The target is an Smr/MutS family protein from Bacteroidota, possibly a single domain of it.

Target sequence: MNHFIHHLFMIMAKTNDTRIIDIHGLYADEAKEKLEKEIARAPTCIKIIRVIHGYNKGNILQETVRKRIRSKRIREISPSFSNEGETIIYLY

Starting minibinder: GPGGEPESTLLNAAPGETVRQVHDRQLNKVREATPDLVSMDVDKTVTKDTLTANIRLRNAKDNVYYFRIDLTREGDGYLLTLTELPPQ

Co-folded model of the target and the binder:
Amino acid sequence: MNHFIHHLFMIMAKTNDTRIIDIHGLYADEAKEKLEKEIARAPTCIKIIRVIHGYNKGNILQETVRKRIRSKRIREISPSFSNEGETIIYLY
Amino acid sequence: GPGGEPESTLLNAAPGETVRQVHDRQLNKVREATPDLVSMDVDKTVTKDTLTANIRLRNAKDNVYYFRIDLTREGDGYLLTLTELPPQ
């Protein structure tokens, strides 16, 4: 990609306050560890994490995200309004 | 023909914010970041949840850049994809 066009992409992306983290296919303990690490390491400008966990093969990952993860940065954990295979984490 | 590899990021959207409003915020960022901008011609197609914009940007040194912005609804936000286009 052209350097100027890539610069424009970075400008458009720099106020992005959302990360996507995909945990489908992980074991529950791996998913918990990955999420807690990513939440703790997220820059302070990241305010929303969208977690992709799926819904086709049971609720273990969904429960892990919604009930078991722990971090002082978590402000709220909420089901996605638009996608049952996704959970939204709001950060301080 | 082959272009540069597209780059994508997820953009947050305020409650009730439309794809046009998200796009307008991105174009404003481009204008603010390009103080030598002479013109930006935008040809866009908009649906309820998608926007494609083919853009020709010219600066004061007469460099011309061609790229496409795609916005697609993704959950509570929009996936932004930027693609370099060949000259038109």

All structures and changes in binding described here come from prediction, not measurement.

## Design 1

What does P6Y/D76G do, given that the binder's P6 only grazes target M1 and its loop residue D76 only grazes target S82?

The pair is predicted to boost binding and becomes the template. Y6 still just brushes M1, but the binder settles differently, and the G76 backbone hydrogen-bonds to target R75 and E76. Glycine's flexibility may allow this approach, though neither substitution is tested alone.

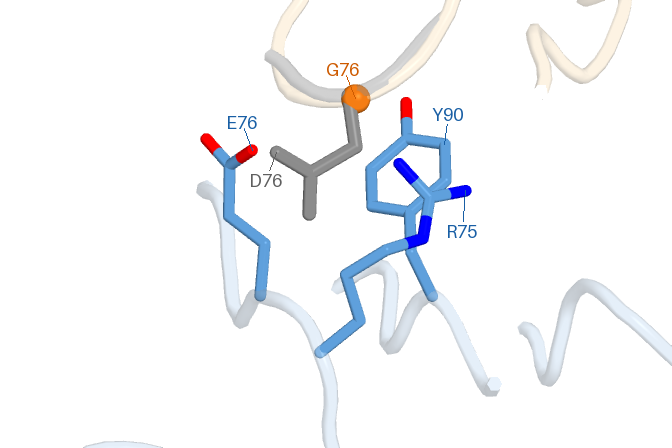
D76G near target R75, E76 and Y90, with the old binder overlaid on the new pose, the old side chain gray, the new orange and target residues blue. Throughout, dashed lines are the polar contacts of just the one model drawn; only those that persist from model to model count as bonds in the text.

## Design 2

The binder's L11, on strand 1, lightly touches target M12 and I48, while the A13 backbone hydrogen-bonds to target R75. How does L11F/A13K fare?

Predicted binding gets a large boost, and this design becomes the template. F11 rests against target M12 and T15, whereas K13 only skims R75. The larger ring plausibly fills space that leucine left open, although lysine may contribute too.

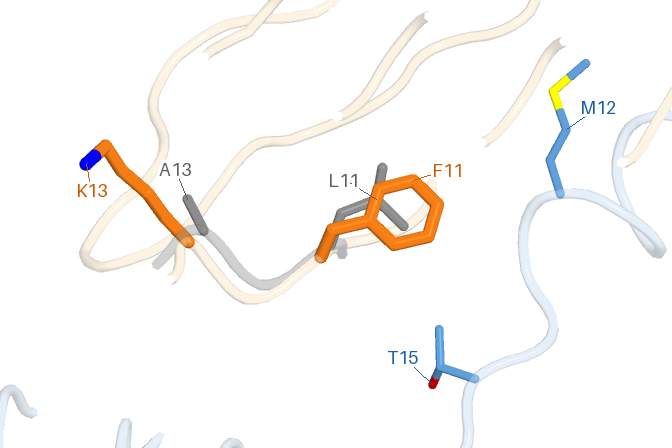
L11F/A13K with target M12 and T15.

## Design 3

What follows from T9W/T34Y, when binder T9 lies against target F9 and A13, and T34 only brushes target F4 and L8?

The substitutions are predicted to diminish binding, so the template stays. W9 adds a hydrogen bond to target T15, and Y34 meets target F4, H7, L8 and I11. However, binder F11 loses target M12, suggesting that the added bulk disturbs an existing fit.

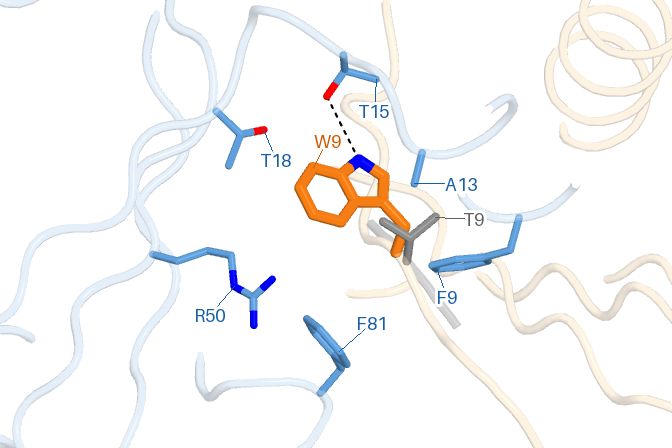
T9W among target F9, A13 and T15.

## Design 4

Binder E7 touches target M1 and F9 and hydrogen-bonds to H6, while G76 bonds to target R75 and E76. What happens with E7M/G76D?

Binding is predicted to diminish sharply. M7 touches M1, H6 and F9 without the hydrogen bond, and D76 makes no lasting contact. Losing polar anchors at two separate sites probably explains the drop.

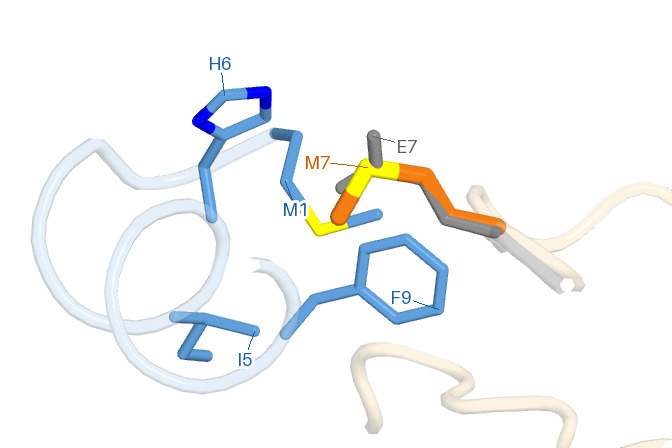
E7M beside target M1, H6 and F9, with the old binder overlaid on the new pose.

## Design 5

And E7I/S8K, which replaces the same glutamate along with binder S8, a residue that grazes target F9 and F81?

This too is predicted to diminish binding greatly. The binder cannot be placed reliably, so its new contacts are unknown. Isoleucine's side chain cannot hydrogen-bond to target H6, which may be part of the cause.

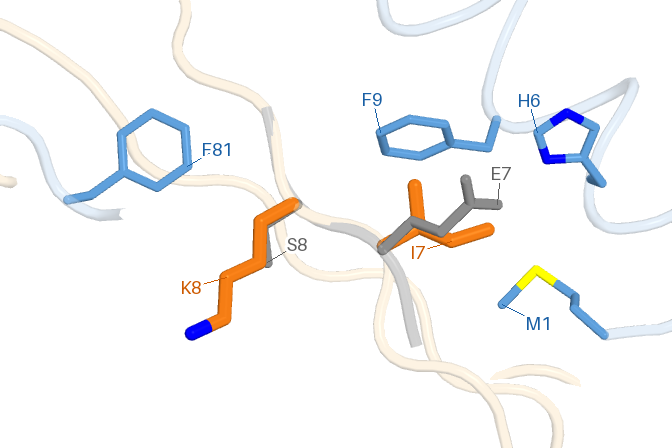
E7I/S8K overlaid on the template's pose, near target M1, H6, F9 and F81.

## Design 6

On the binder's helix, A33 meets target I11; on strand 4, E74 lies against target F81 and makes a backbone hydrogen bond with Y90. What does A33D/E74R bring?

It brings a steep decline in predicted binding. The binder moves, D33 stays beside I11, and R74 loses hold of the target. Binder L10 also leaves target I48 and I88. A charge against hydrophobic I11 and the lost contacts at position 74 could both be costly.

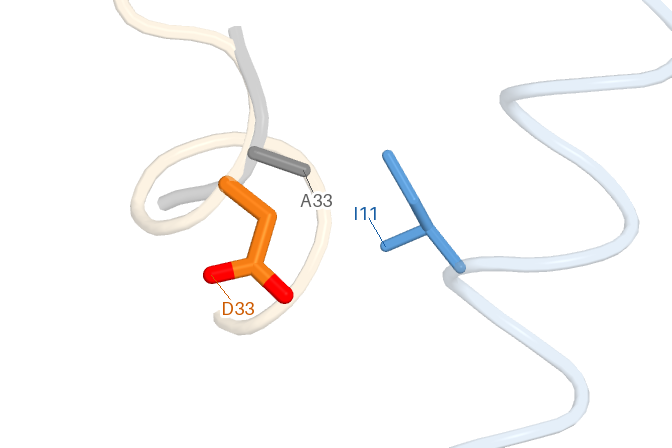
A33D beside target I11, with the old binder overlaid on the new pose.

## Design 7

How about A33E/L80I, changing that alanine beside target I11 and the binder's strand 5 leucine against target M12?

The pair is predicted to diminish binding substantially. E33 keeps I11 and forms a salt bridge with target K14, but I80 gives up M12 and only brushes target F9. The salt bridge apparently cannot offset poorer hydrophobic packing.

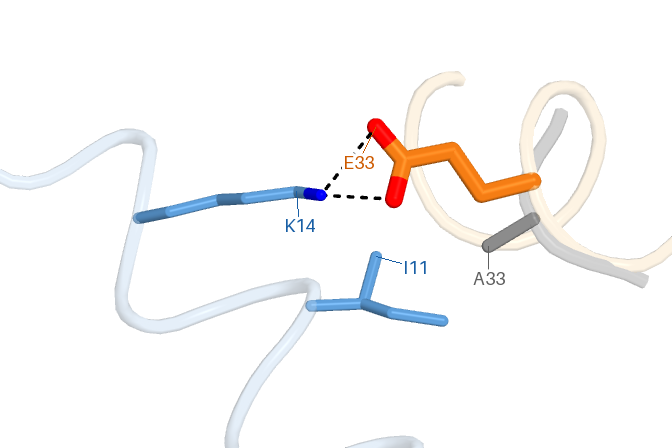
A33E with target I11 and K14, the old binder overlaid on the new pose.

## Design 8

Binder G4 shares a backbone hydrogen bond with target M1, and E7 bonds to target H6. What is the effect of G4E/E7M?

Predicted binding diminishes markedly. E4 has no consistent partner, and M7 again touches H6 without bonding to it. Every replacement of E7 accompanies a large loss, which suggests its carboxylate matters, though it never changes alone.

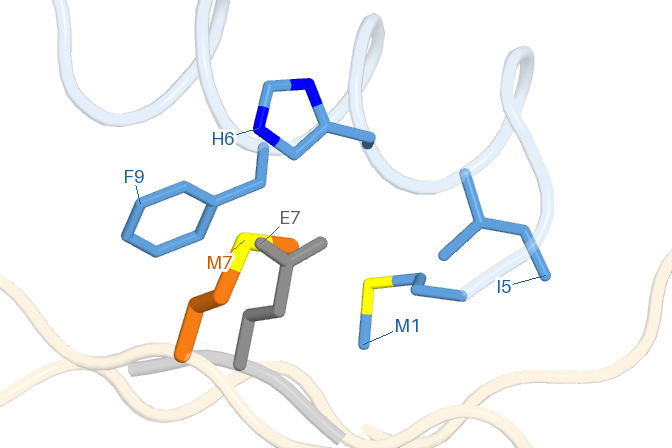
E7M among target M1, I5, H6 and F9.

## Design 9

What comes of S8E/Y65F, where binder S8 skims target F9 and F81, and Y65 on strand 4 covers target N2, F4 and I5?

The design is predicted to diminish binding considerably. F65 keeps the tyrosine's partners, and E8 only grazes F9. Nearby, binder L10 loses target I48 and Y90, and F11 loses target M12, so a charged residue at position 8 may unsettle strand 1.

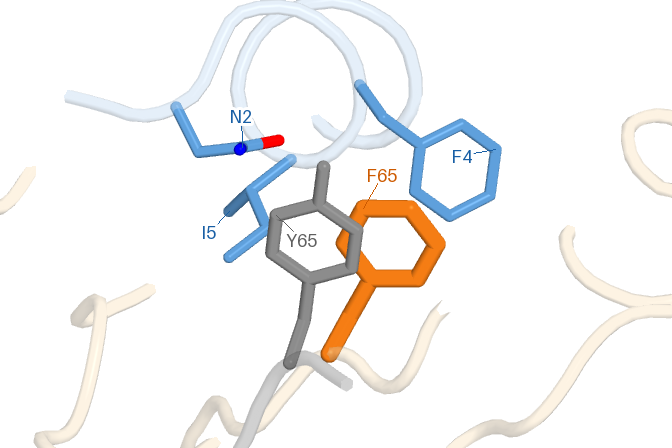
Y65F against target N2, F4 and I5.

## Design 10

The binder's E5 hardly reaches target M1, and its I69 sits against target M12. Where does E5V/I69A lead?

It leads to greatly diminished binding in the prediction. V5 makes fuller contact with M1, but A69 scarcely reaches M12, and binder K29 loses its hydrogen bond to that residue's backbone. Alanine probably leaves a gap in the hydrophobic seat for M12.

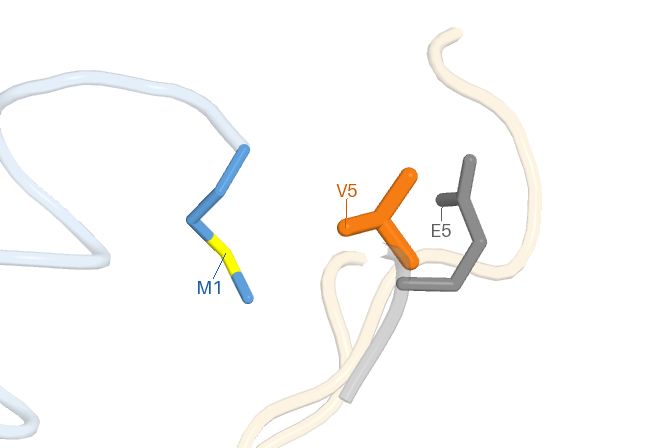
E5V next to target M1.

## Design 11

What about K13R/G75R, at binder loop positions that only brush the target, K13 at R75 and G75 at E76, S78 and Y90?

A large loss of binding is predicted. The binder's new R75 forms a salt bridge with target E76, but R13 finds no stable partner and binder L10 loses target I48 and Y90. Replacing glycine may constrain the loop and disturb neighboring contacts.

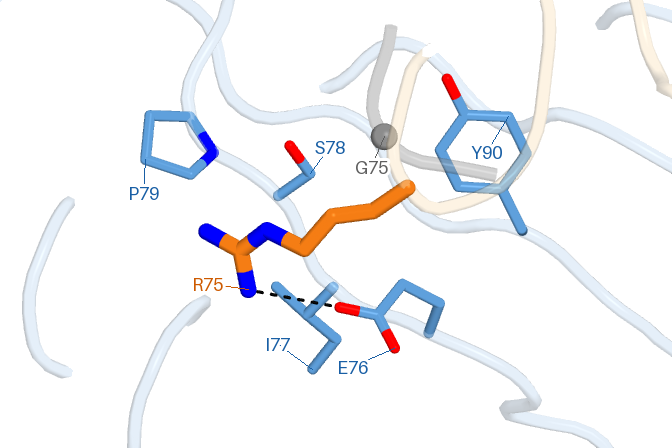
G75R near target E76, S78 and Y90.

## Design 12

Binder L57, on strand 3, contacts target F4, and I69 contacts target M12. What does enlarging both with L57Y/I69W do?

It is predicted to diminish binding heavily. Both rings keep the original partners, yet binder E7, F11 and K29 lose target M1, T15 and I11, respectively. Crowding is a plausible cause; together with I69A, this hints that position 69 suits a medium-sized side chain.

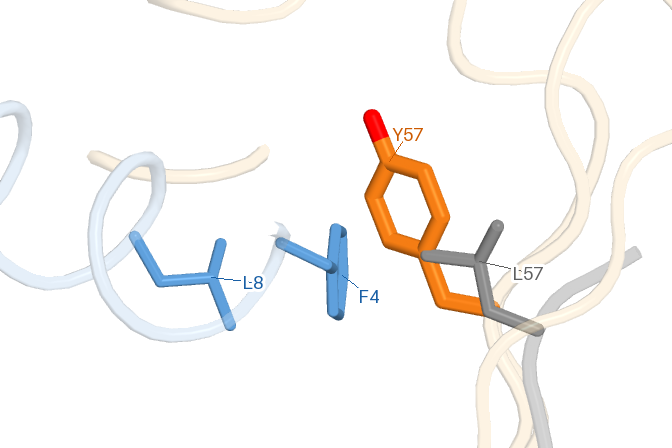
L57Y beside target F4 and L8.

## Design 13

On binder strand 5, L79 touches target F81, and L82 touches target M1, I5, F9 and M12. How does L79E/L82N perform?

Predicted binding falls steeply, and no dependable arrangement of the complex emerges. Polar side chains are probably poor substitutes for leucine against these hydrophobic surfaces.

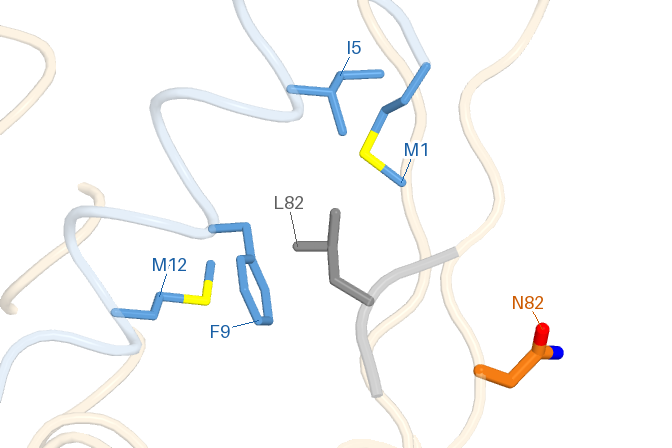
L82N overlaid on the template's pose, among target M1, I5, F9 and M12.

## Design 14

What results from S8R/E74D, given binder S8's light touch on target F9 and F81, and E74's contacts with target F81 and Y90?

The substitutions are predicted to diminish binding strongly. R8 only skims target F9 and S82. D74 retains the backbone bond with Y90 but loses F81, perhaps because it is shorter. These modest contact changes do not fully explain so large a drop.

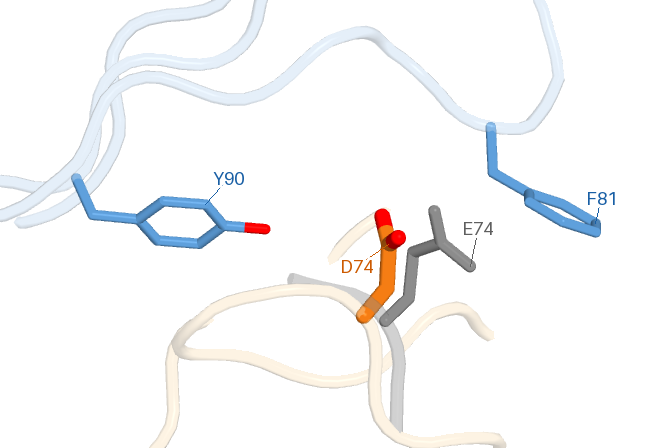
E74D with target F81 and Y90.

## Design 15

Binder T9 meets target F9 and A13, and Y65 spans target N2, F4 and I5. What does T9L/Y65M change?

It is predicted to diminish binding. L9 adds target M12, but M65 retains only F4, and binder E7 loses its bond to target H6. Methionine seems to cover less than a ring, and leucine, like tryptophan, may be too bulky at position 9.

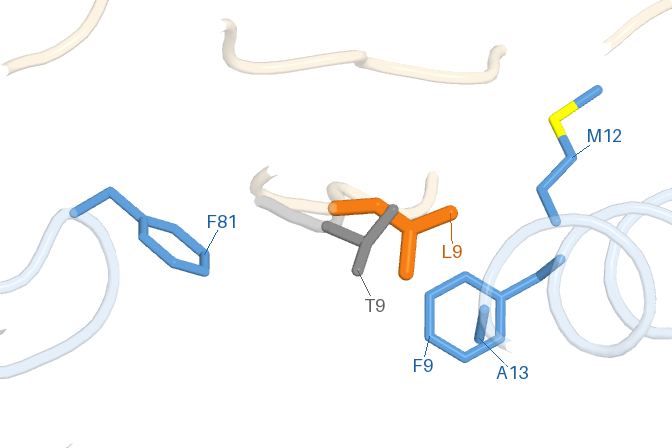
T9L among target F9, M12, A13 and F81.

## Design 16

Binder E74 engages target F81 and Y90, while E84 touches target M1, N2 and I5 and hydrogen-bonds to the N2 backbone. What happens with E74R/E84F?

Binding is predicted to diminish severely, and the binder's placement becomes uncertain. Phenylalanine cannot supply the side-chain hydrogen bond, and R74 loses its contacts in design 6, so either substitution could be responsible.

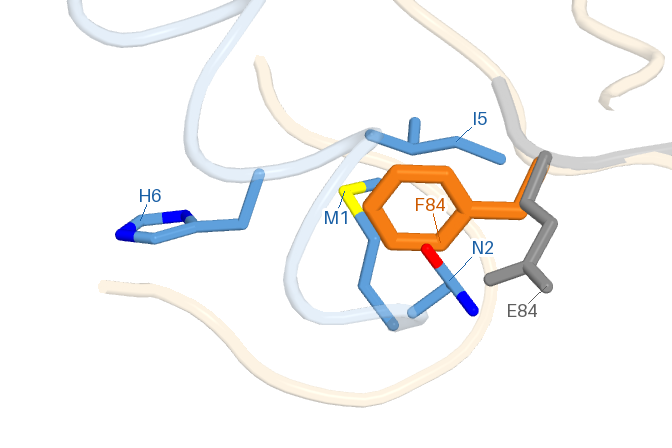
E84F overlaid on the template's pose, near target M1, N2, I5 and H6.

## What the target favors

Design 2, carrying P6Y/L11F/A13K/D76G, is the best overall, with a confidently modelled interface and far better predicted binding than the start.

Final sequence: GPGGEYESTLFNKAPGETVRQVHDRQLNKVREATPDLVSMDVDKTVTKDTLTANIRLRNAKDNVYYFRIDLTREGGGYLLTLTELPPQ

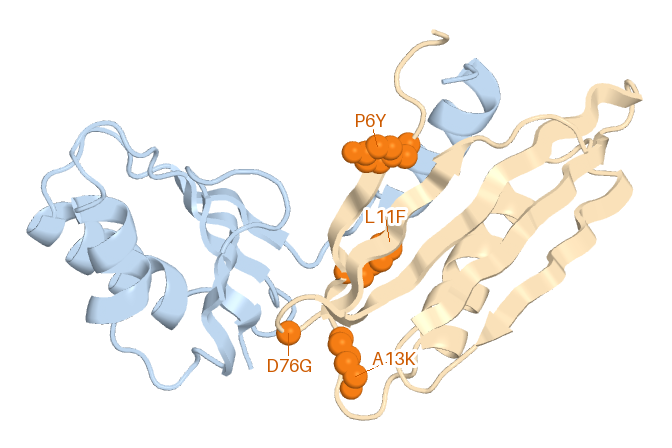
The final complex, with the target pale blue, the binder pale orange and the substituted side chains as orange spheres.

The predictions favor close hydrophobic packing around the target's N-terminal helix, especially F4, I5, L8, F9, I11 and M12. The binder supplies aromatic rings at F11, Y65 and F67, medium aliphatic side chains at V30, L57, I69, L80 and L82, and small residues at T9 and A33. At a second patch, binder L10 meets target I48, I88 and Y90, while E74 and L79 meet target F81.

Around this packing, the predictions favor glutamates at binder positions 7 and 84, bonding to target H6 and the N2 backbone. They also favor glycines at 4 and 76, whose backbones bond to target M1 and to R75 and E76, respectively.

They disfavor charges at binder positions 8 and 33, extra bulk at 9 and 75, resizing I69, replacing E74, and polar residues at 79 and 82. Because substitutions come in pairs, these individual preferences remain inferences. Still, a new salt bridge or aromatic contact repeatedly fails to boost predicted binding when established contacts are lost.